# Design review: a nanobody against a Lutibacter arsenate reductase family protein

The target is an arsenate reductase family protein from Lutibacter.

Target sequence: MKKMYHLKTCDTNRRILKEMDTSGYILQEIKTEPITVIELDELFALTNSYEVLFSRKAKKFKQMDLKNQVLTEKDYRQLILDEYTFLKRPVIINEQEVYVGNTKKRVDINQNIGIKK

Starting nanobody, numbered sequentially along the chain: QVQLVESGGGLVQPGGSLRLSCAASGFSVAVYGMGWFRQDPGKEREFVAALRGFDGSTAYADSVKGRFTISRDNAKNTLYLQMNNPKPEDTAVYYCARYSGSGISDNTKSVTYWGQGTQVTVSS

Predicted complex (target, then binder):
């Protein structure tokens, strides 16, 4: 499956959409169509971590005073489900490969041995 | 491991005040719905107050509105119940509760974790 979670108003996402061949991709704009439980758990199956999907840059992170909290994986999952700005963007799925945020690094779930990036 | 530990119960006079605390571990109180329930011997647990995770909005049982205030301190990972102007009918064991997600409900079946309870006795 080829899919991209993006935010239409994000300059970085707009730049990536211009530079990347998105033919064959399902594009999901996360403000108007927030990530679902099934979709987020599919991402977790690829990343083996909700934290790698979580954005500390969201305004809501400060508003909820989360920097002084010890957050668990289940906490990150719940936060992302409650507020679309907590999902890092873009998140790009190309078959079994996932790319998260502005990084060009892959997060690879095919091995438990040091390949989660 | 989720743990909820209540404290601050005791004897209070009608018209006085008492503050209950619930120290949470294993999760963030900012993320999940949290609540207080109370129980008389031989009865089911009764909803008192709850605070939604995420936006912090509150709900209260009609019998305690205007007298009790639920709040949290995210830095201490602690939930509070401020009990002002308590009445003899407020005498009960008070339980801290965590819901399964950020939502709240007055139904005990929506609670996934309970504390061990703290006794509040309002003298007549």
């Amino acid at each position: 499956m080829k899919k991209m979670y993006h935010l239409k108003t994000c300059d970085t996402n707009r730049r990536i959409l211009k530079e990347m061949d998105t033919s064959g991709y399902i594009l999901q704009e996360i403000k108007t169509e927030p990530i679902t439980v099934i979709e987020l758990d599919e991402l977790f199956a690829l990343t083996n971590s909700y934290e790698v999907l979580f954005s500390r840059k969201a305004k809501k992170f400060k508003q909820m005073d989360l920097k002084n909290q010890v957050l668990t994986e289940k906490d990150y999952r719940q936060l992302i489900l409650d507020e679309y700005t907590f999902l890092k963007r873009p998140v790009i799925i190309n078959e079994q490969e996932v790319y998260v945020g502005n990084t060009k690094k892959r997060v690879d779930i095919n091995q438990n041995i040091g390949i989660k990036k | 491991q989720v743990q909820l530990v209540e404290s601050g119960g005791g004897l209070v006079q009608p018209g006085g005040s008492l503050r209950l605390s619930c120290a949470a571990s294993g999760f963030s109180v900012a993320v999940y719905g949290m609540g207080w329930f109370r129980q008389d011997p031989g009865k089911e647990r009764e909803f008192v107050a709850a605070l939604r995770g995420f936006d912090g909005s509150t709900a209260y049982a009609d019998s305690v509105k205007g007298r009790f205030t639920i709040s949290r301190d995210n830095a201490k990972n602690t939930l509070y119940l401020q009990m002002n102007n308590p009445k003899p009918e407020d005498t009960a064991v008070y339980y801290c509760a965590r819901y399964s997600g950020s939502g709240i409900s007055d139904n005990t079946k929506s609670v996934t974790y309970w504390g061990q309870g703290t006794q509040v006795t309002v003298s007549s």

Every structure and every effect on binding described here is a computational prediction, not a measurement.

## Step 1: A30→S

The A30→S variant is predicted to bind far less tightly than the running best, the starting design. The binder's A30, in CDR1, only grazes target M64 and L66, and with serine the complex has no reliable pose. A hydroxyl may be poorly suited to these nonpolar neighbours. A30 stays.

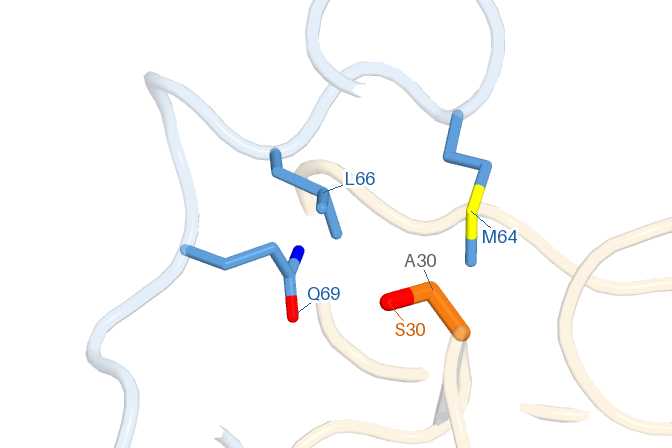
A30→S overlaid on the earlier pose, with the old side chain gray, the new one orange, and target M64, L66 and Q69 blue. Dashes in these pictures mark polar contacts in a single prediction; the text counts only contacts that most of the models share.

## Step 2: A30→W and F54→Y

With A30→W and F54→Y, the binder's modelled hold on the target is much weaker. Its CDR2 residue F54 rests against target K60, M64, D82 and E83, while the variant cannot be placed with confidence. Either the bulk at 30 or the hydroxyl at 54 could be responsible, and neither is kept.

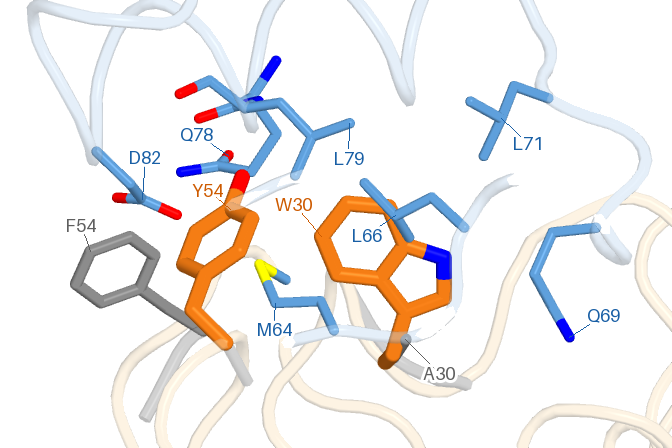
A30→W and F54→Y overlaid on the earlier pose, near target M64, L66, Q69, L79 and D82.

## Step 3: V31→W and Y32→N

Carrying V31→W and Y32→N, the binder falls far short of the running best in predicted binding. In CDR1, V31 sits against target D75, Q78 and L79, and Y32 hydrogen-bonds to D75. The variant has no dependable pose, perhaps because tryptophan crowds the target helix or asparagine cannot reach the aspartate. Both are dropped.

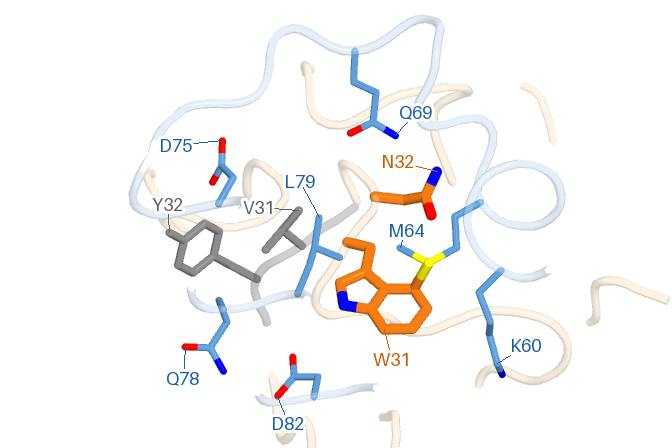
V31→W and Y32→N, with target residues including D75, Q78 and L79.

## Step 4: V31→I and S102→T

The V31→I, S102→T mutant is expected to bind less avidly than the running best. Each substitution adds one carbon at a contact: binder V31 meets target D75, Q78 and L79, and S102 in CDR3 hydrogen-bonds to target D82. Although the chemistry is conserved, the pose becomes uncertain, suggesting limited room at one or both sites. Neither carries forward.

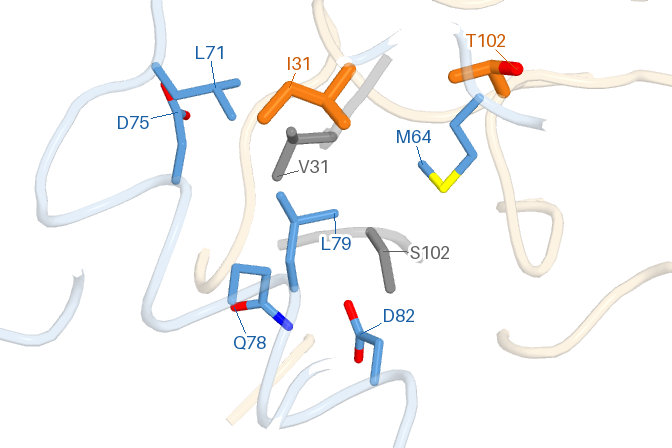
V31→I and S102→T, with target residues including D75, Q78, L79 and D82.

## Step 5: Y32→N

In this model, Y32→N alone appears to leave the binder much worse at binding. The tyrosine's hydrogen bond to target D75 gives way to an unresolved interface. Asparagine can also donate a hydrogen bond, but is probably too short here. This substitution could by itself account for the loss in step 3. Y32 stays.

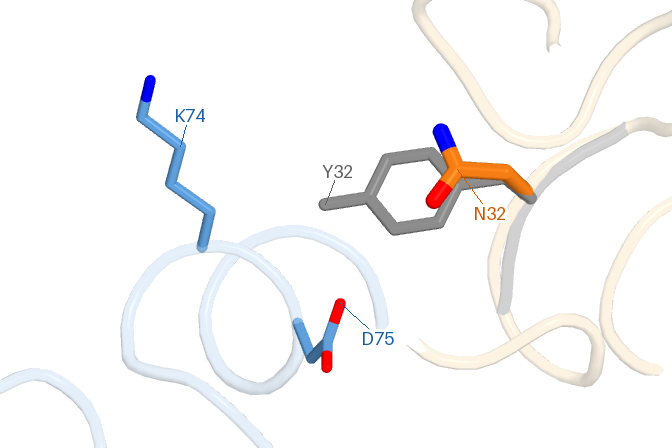
Y32→N overlaid on the earlier pose, beside target K74 and D75.

## Step 6: S28→T and Y32→F

The variant with S28→T and Y32→F is predicted to bind less tightly than the running best. In CDR1, S28 hydrogen-bonds to target Q69 and, through its backbone, to D75. Threonine keeps a hydroxyl there, whereas phenylalanine lacks the one Y32 offers D75. That omission is a plausible cause, but the variant has no trustworthy pose and the two effects cannot be separated. Both are dropped.

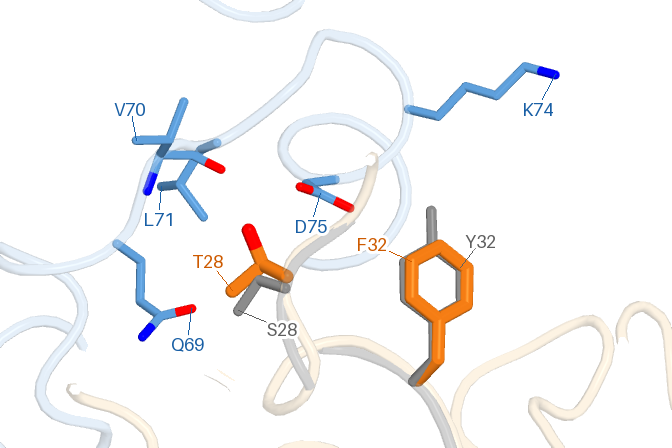
S28→T and Y32→F overlaid on the earlier pose, near target Q69, V70, L71, K74 and D75.

## Step 7: F54→H

In the F54→H variant, the computed hold on the target is far weaker. Phenylalanine lies against target M64 and the charged K60, D82 and E83, while histidine yields no convincing complex. Despite those charges, the site may favor a nonpolar partner for the methionine and the neighbouring carbon chains. F54 is retained.

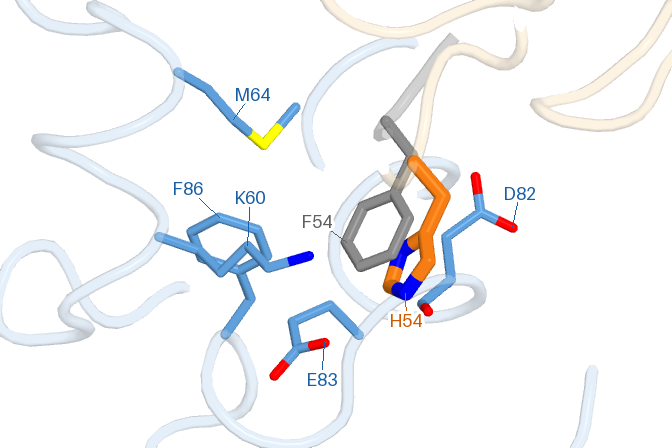
F54→H with target K60, M64, D82, E83 and F86.

## Step 8: V29→I and A30→Y

With V29→I and A30→Y, the binder is predicted to underperform the running best by a wide margin. Its V29 has no lasting target contact, its A30 just brushes target M64 and L66, and the variant's placement is uncertain. Tyrosine may be too large, or isoleucine may disturb the shape of CDR1. Neither is kept.

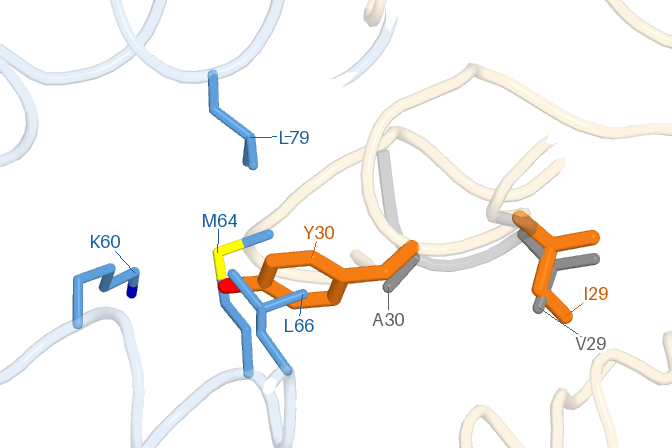
V29→I and A30→Y overlaid on the earlier pose, near target K60, M64, L66 and L79.

## Step 9: V31→L and Y32→W

The V31→L, Y32→W mutant is expected to bind much less avidly than the running best. No reliable pose replaces the original contacts with target D75, Q78 and L79. Leucine branches differently from valine, and tryptophan holds its hydrogen-bond donor elsewhere than tyrosine does, so shape may matter as much as chemical class. Both are discarded.

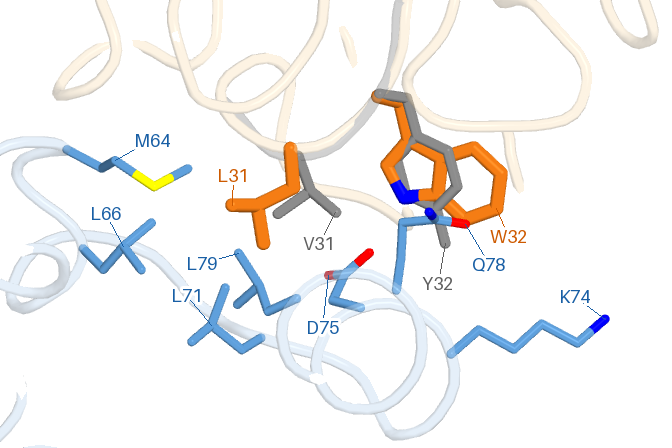
V31→L and Y32→W overlaid on the earlier pose, near target K74, D75, Q78 and L79.

## Step 10: S102→L

In this model, S102→L appears to make the binder far worse at binding. Serine hydrogen-bonds to target D82, and with leucine no clear pose emerges. A bulky hydrocarbon is probably a poor neighbour for the carboxylate, shielding it from water while offering no hydrogen bond. S102 stays.

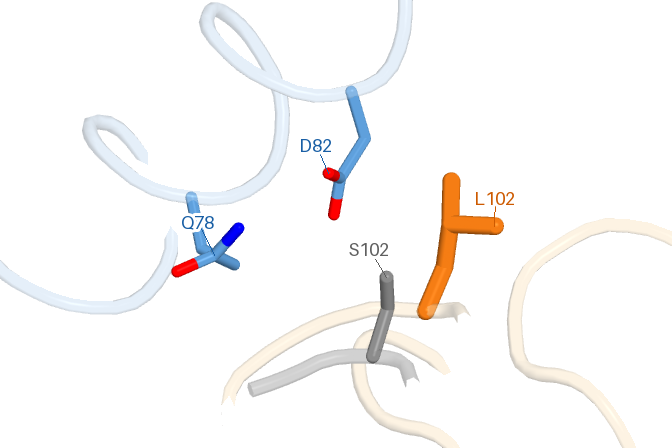
S102→L with target Q78 and D82.

## Step 11: S100→A and G103→R

The variant with S100→A and G103→R is predicted to bind more tightly than the running best. In CDR3, position 100 only skims target Q78 before and after, and neither glycine nor arginine at 103 makes a persistent contact. Between them, S102 gains a backbone hydrogen bond to target D82. The pair may help by adjusting the loop's conformation, though neither can be credited alone. Both enter the running best.

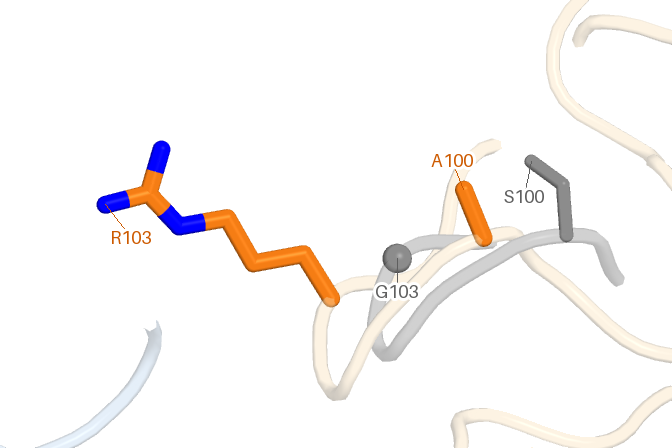
S100→A and G103→R, with no target residue close enough to be drawn.

## Step 12: Y32→I

In the Y32→I variant, the modelled hold on the target is much weaker. Binder Y32 now leans on target Q78 as well as hydrogen-bonding to D75, while isoleucine leaves the pose undetermined. It has neither the reach nor the hydroxyl of tyrosine, which likely explains the loss. Y32 remains.

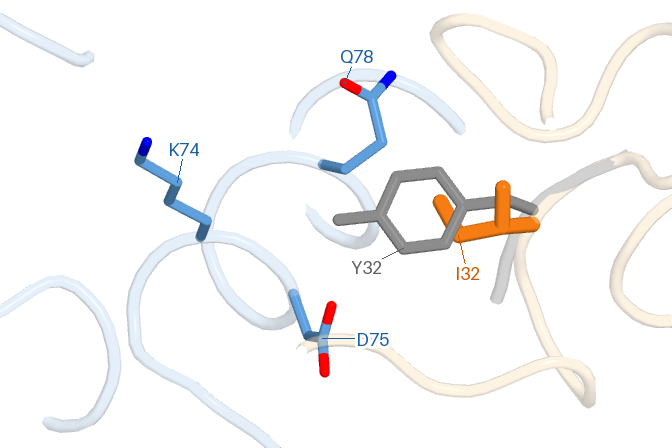
Y32→I overlaid on the earlier pose, beside target K74, D75 and Q78.

## Step 13: F54→M

Carrying F54→M, the binder outperforms the running best in predicted binding. Methionine meets the same target residues that phenylalanine does at this stage: M64, D82 and E83. Elsewhere, binder Y32 gains a hydrogen bond to the backbone of target K74. A flexible nonpolar chain may fit this patch better than a rigid ring, letting CDR1 settle. M54 is carried forward.

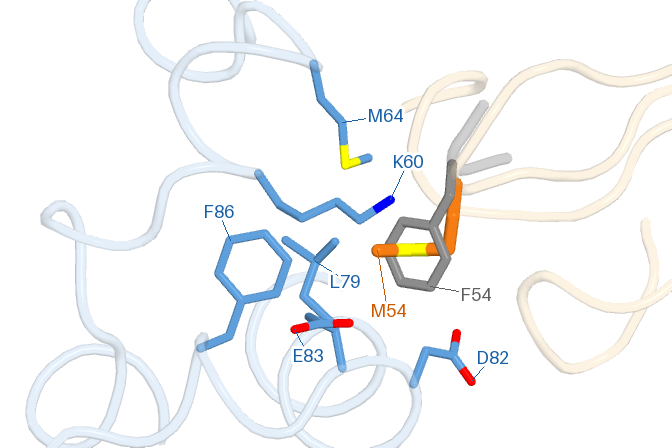
F54→M with target K60, M64, L79, D82, E83 and F86.

## Step 14: Y32→W and M54→Y

The Y32→W, M54→Y mutant is expected to bind far less avidly than the running best. Binder Y32 hydrogen-bonds to target K74 and D75, and binder M54 nestles against M64, D82 and E83. With both enlarged, no credible pose is found, possibly because of crowding at either site. Neither is kept.

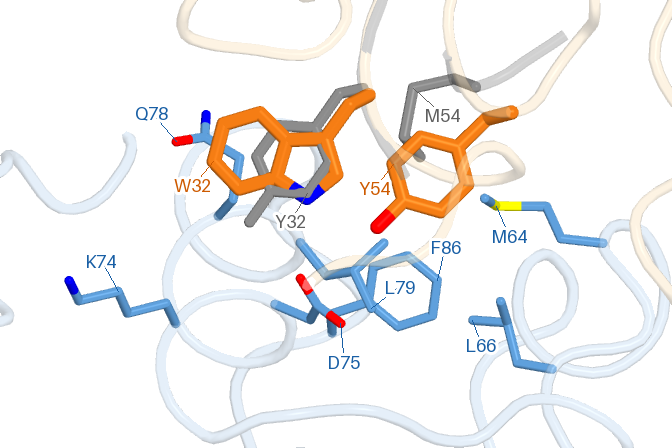
Y32→W and M54→Y overlaid on the earlier pose, near target M64, K74, D75, Q78 and F86.

## Step 15: M54→Y and S102→G

In this model, M54→Y with S102→G appears to leave the binder much worse at binding. Both original residues touch target D82, with S102 hydrogen-bonding through side chain and backbone. The variant cannot be positioned reliably, perhaps because two contacts with that aspartate are disturbed at once. Both are dropped.

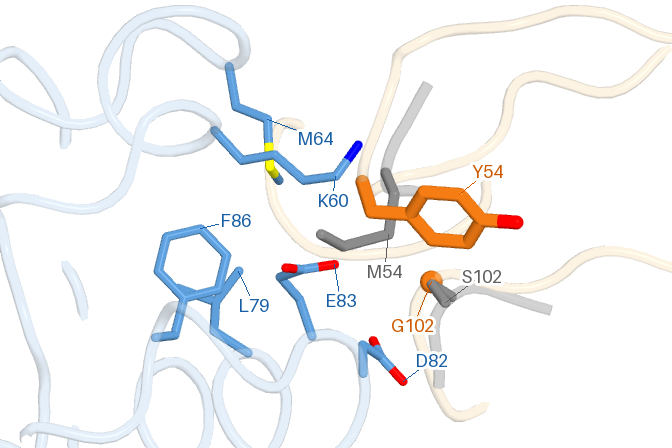
M54→Y and S102→G with target K60, M64, L79, D82, E83 and F86.

## Step 16: S102→G

The S102→G variant is predicted to bind less tightly than the running best. Glycine keeps the backbone hydrogen bond to target D82 but loses serine's side-chain bond and packing. A new contact between binder A30 and target Q69 apparently does not compensate. The loss is smaller than in step 15, suggesting that tyrosine at 54 adds its own cost. S102 stays.

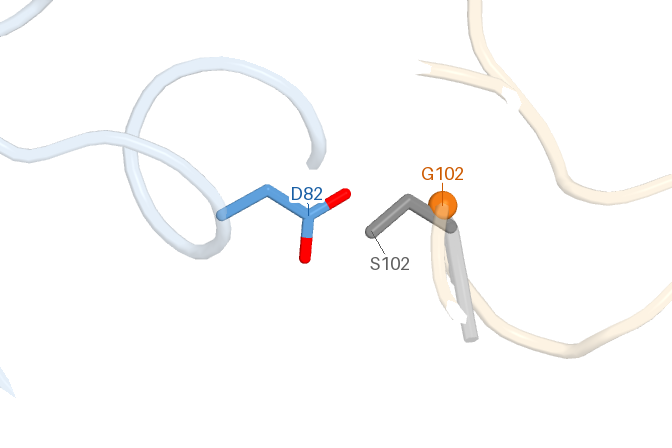
S102→G with target D82.

## Step 17: G53→S

In the G53→S variant, the computed hold on the target is stronger. This CDR2 position only grazes target M64 with either residue. However, binder M54 gains a backbone hydrogen bond to target K60, and binder A30 comes against target Q69. Meanwhile, V31 loses its packing with target Q78, and S102 its side-chain bond to target D82. Serine is less flexible than glycine and may steady CDR2 in a useful shape. S53 joins the running best.

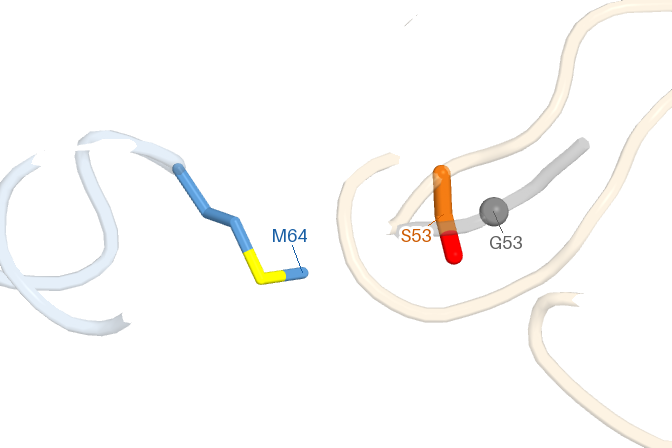
G53→S with target M64.

## Step 18: F27→Y

With F27→Y, the binder is predicted to underperform the running best. Either ring at this CDR1 position makes only marginal contact with target D75, so the added hydroxyl gains no bond there. Binder M54 loses its backbone hydrogen bond to target K60, a change the local contacts do not explain. F27 stays.

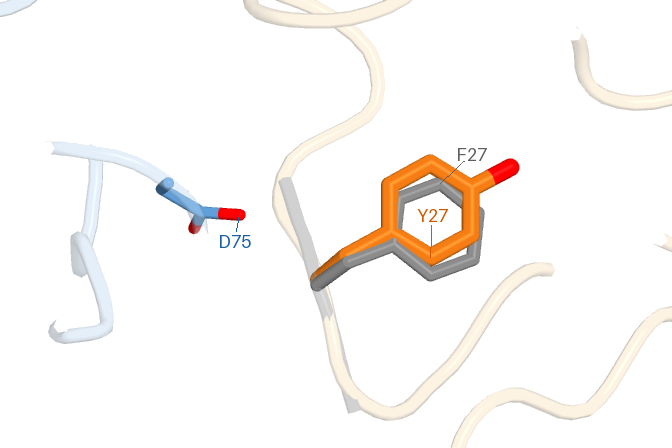
F27→Y with target D75.

## What this target wants from a binder

The best design overall comes from step 17. It carries G53→S, F54→M, S100→A and G103→R, has a confidently modelled interface, and is predicted to bind far better than the start.

Final sequence: QVQLVESGGGLVQPGGSLRLSCAASGFSVAVYGMGWFRQDPGKEREFVAALRSMDGSTAYADSVKGRFTISRDNAKNTLYLQMNNPKPEDTAVYYCARYAGSRISDNTKSVTYWGQGTQVTVSS

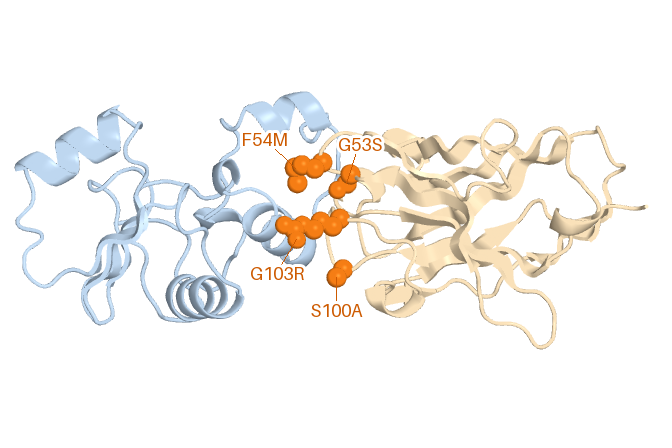
The final complex, with the target pale blue, the binder pale orange and the side chains that differ from the start as orange spheres.

The predictions favor a binder that engages the target's helical residues K74, D75, Q78, L79 and D82, along with nearby K60, M64, Q69 and E83. In CDR1, they favor tyrosine at 32, which hydrogen-bonds to target D75 and the K74 backbone, and small, nonpolar alanine at 30. Binder S28 supplies hydrogen bonds to target Q69 and D75, and compact V31 fits against D75 and L79, although neither position is varied alone.

In CDR2, they favor a nonpolar side chain at 54, methionine over phenylalanine, with serine beside it at 53. In CDR3, they favor small, polar serine at 102 facing target D82, even though its side-chain hydrogen bond is absent from the final model, together with the pair A100 and R103.

The predictions argue against serine at 30, asparagine or isoleucine at 32, histidine and probably tyrosine at 54, and leucine or glycine at 102. Larger residues at 30, 31 and 32 also fare poorly, though they are tested only in combinations. Overall, the predictions favor preserving CDR1 and adjusting CDR2 and CDR3, where each gain comes with a new backbone-mediated hydrogen bond at a residue other than those substituted.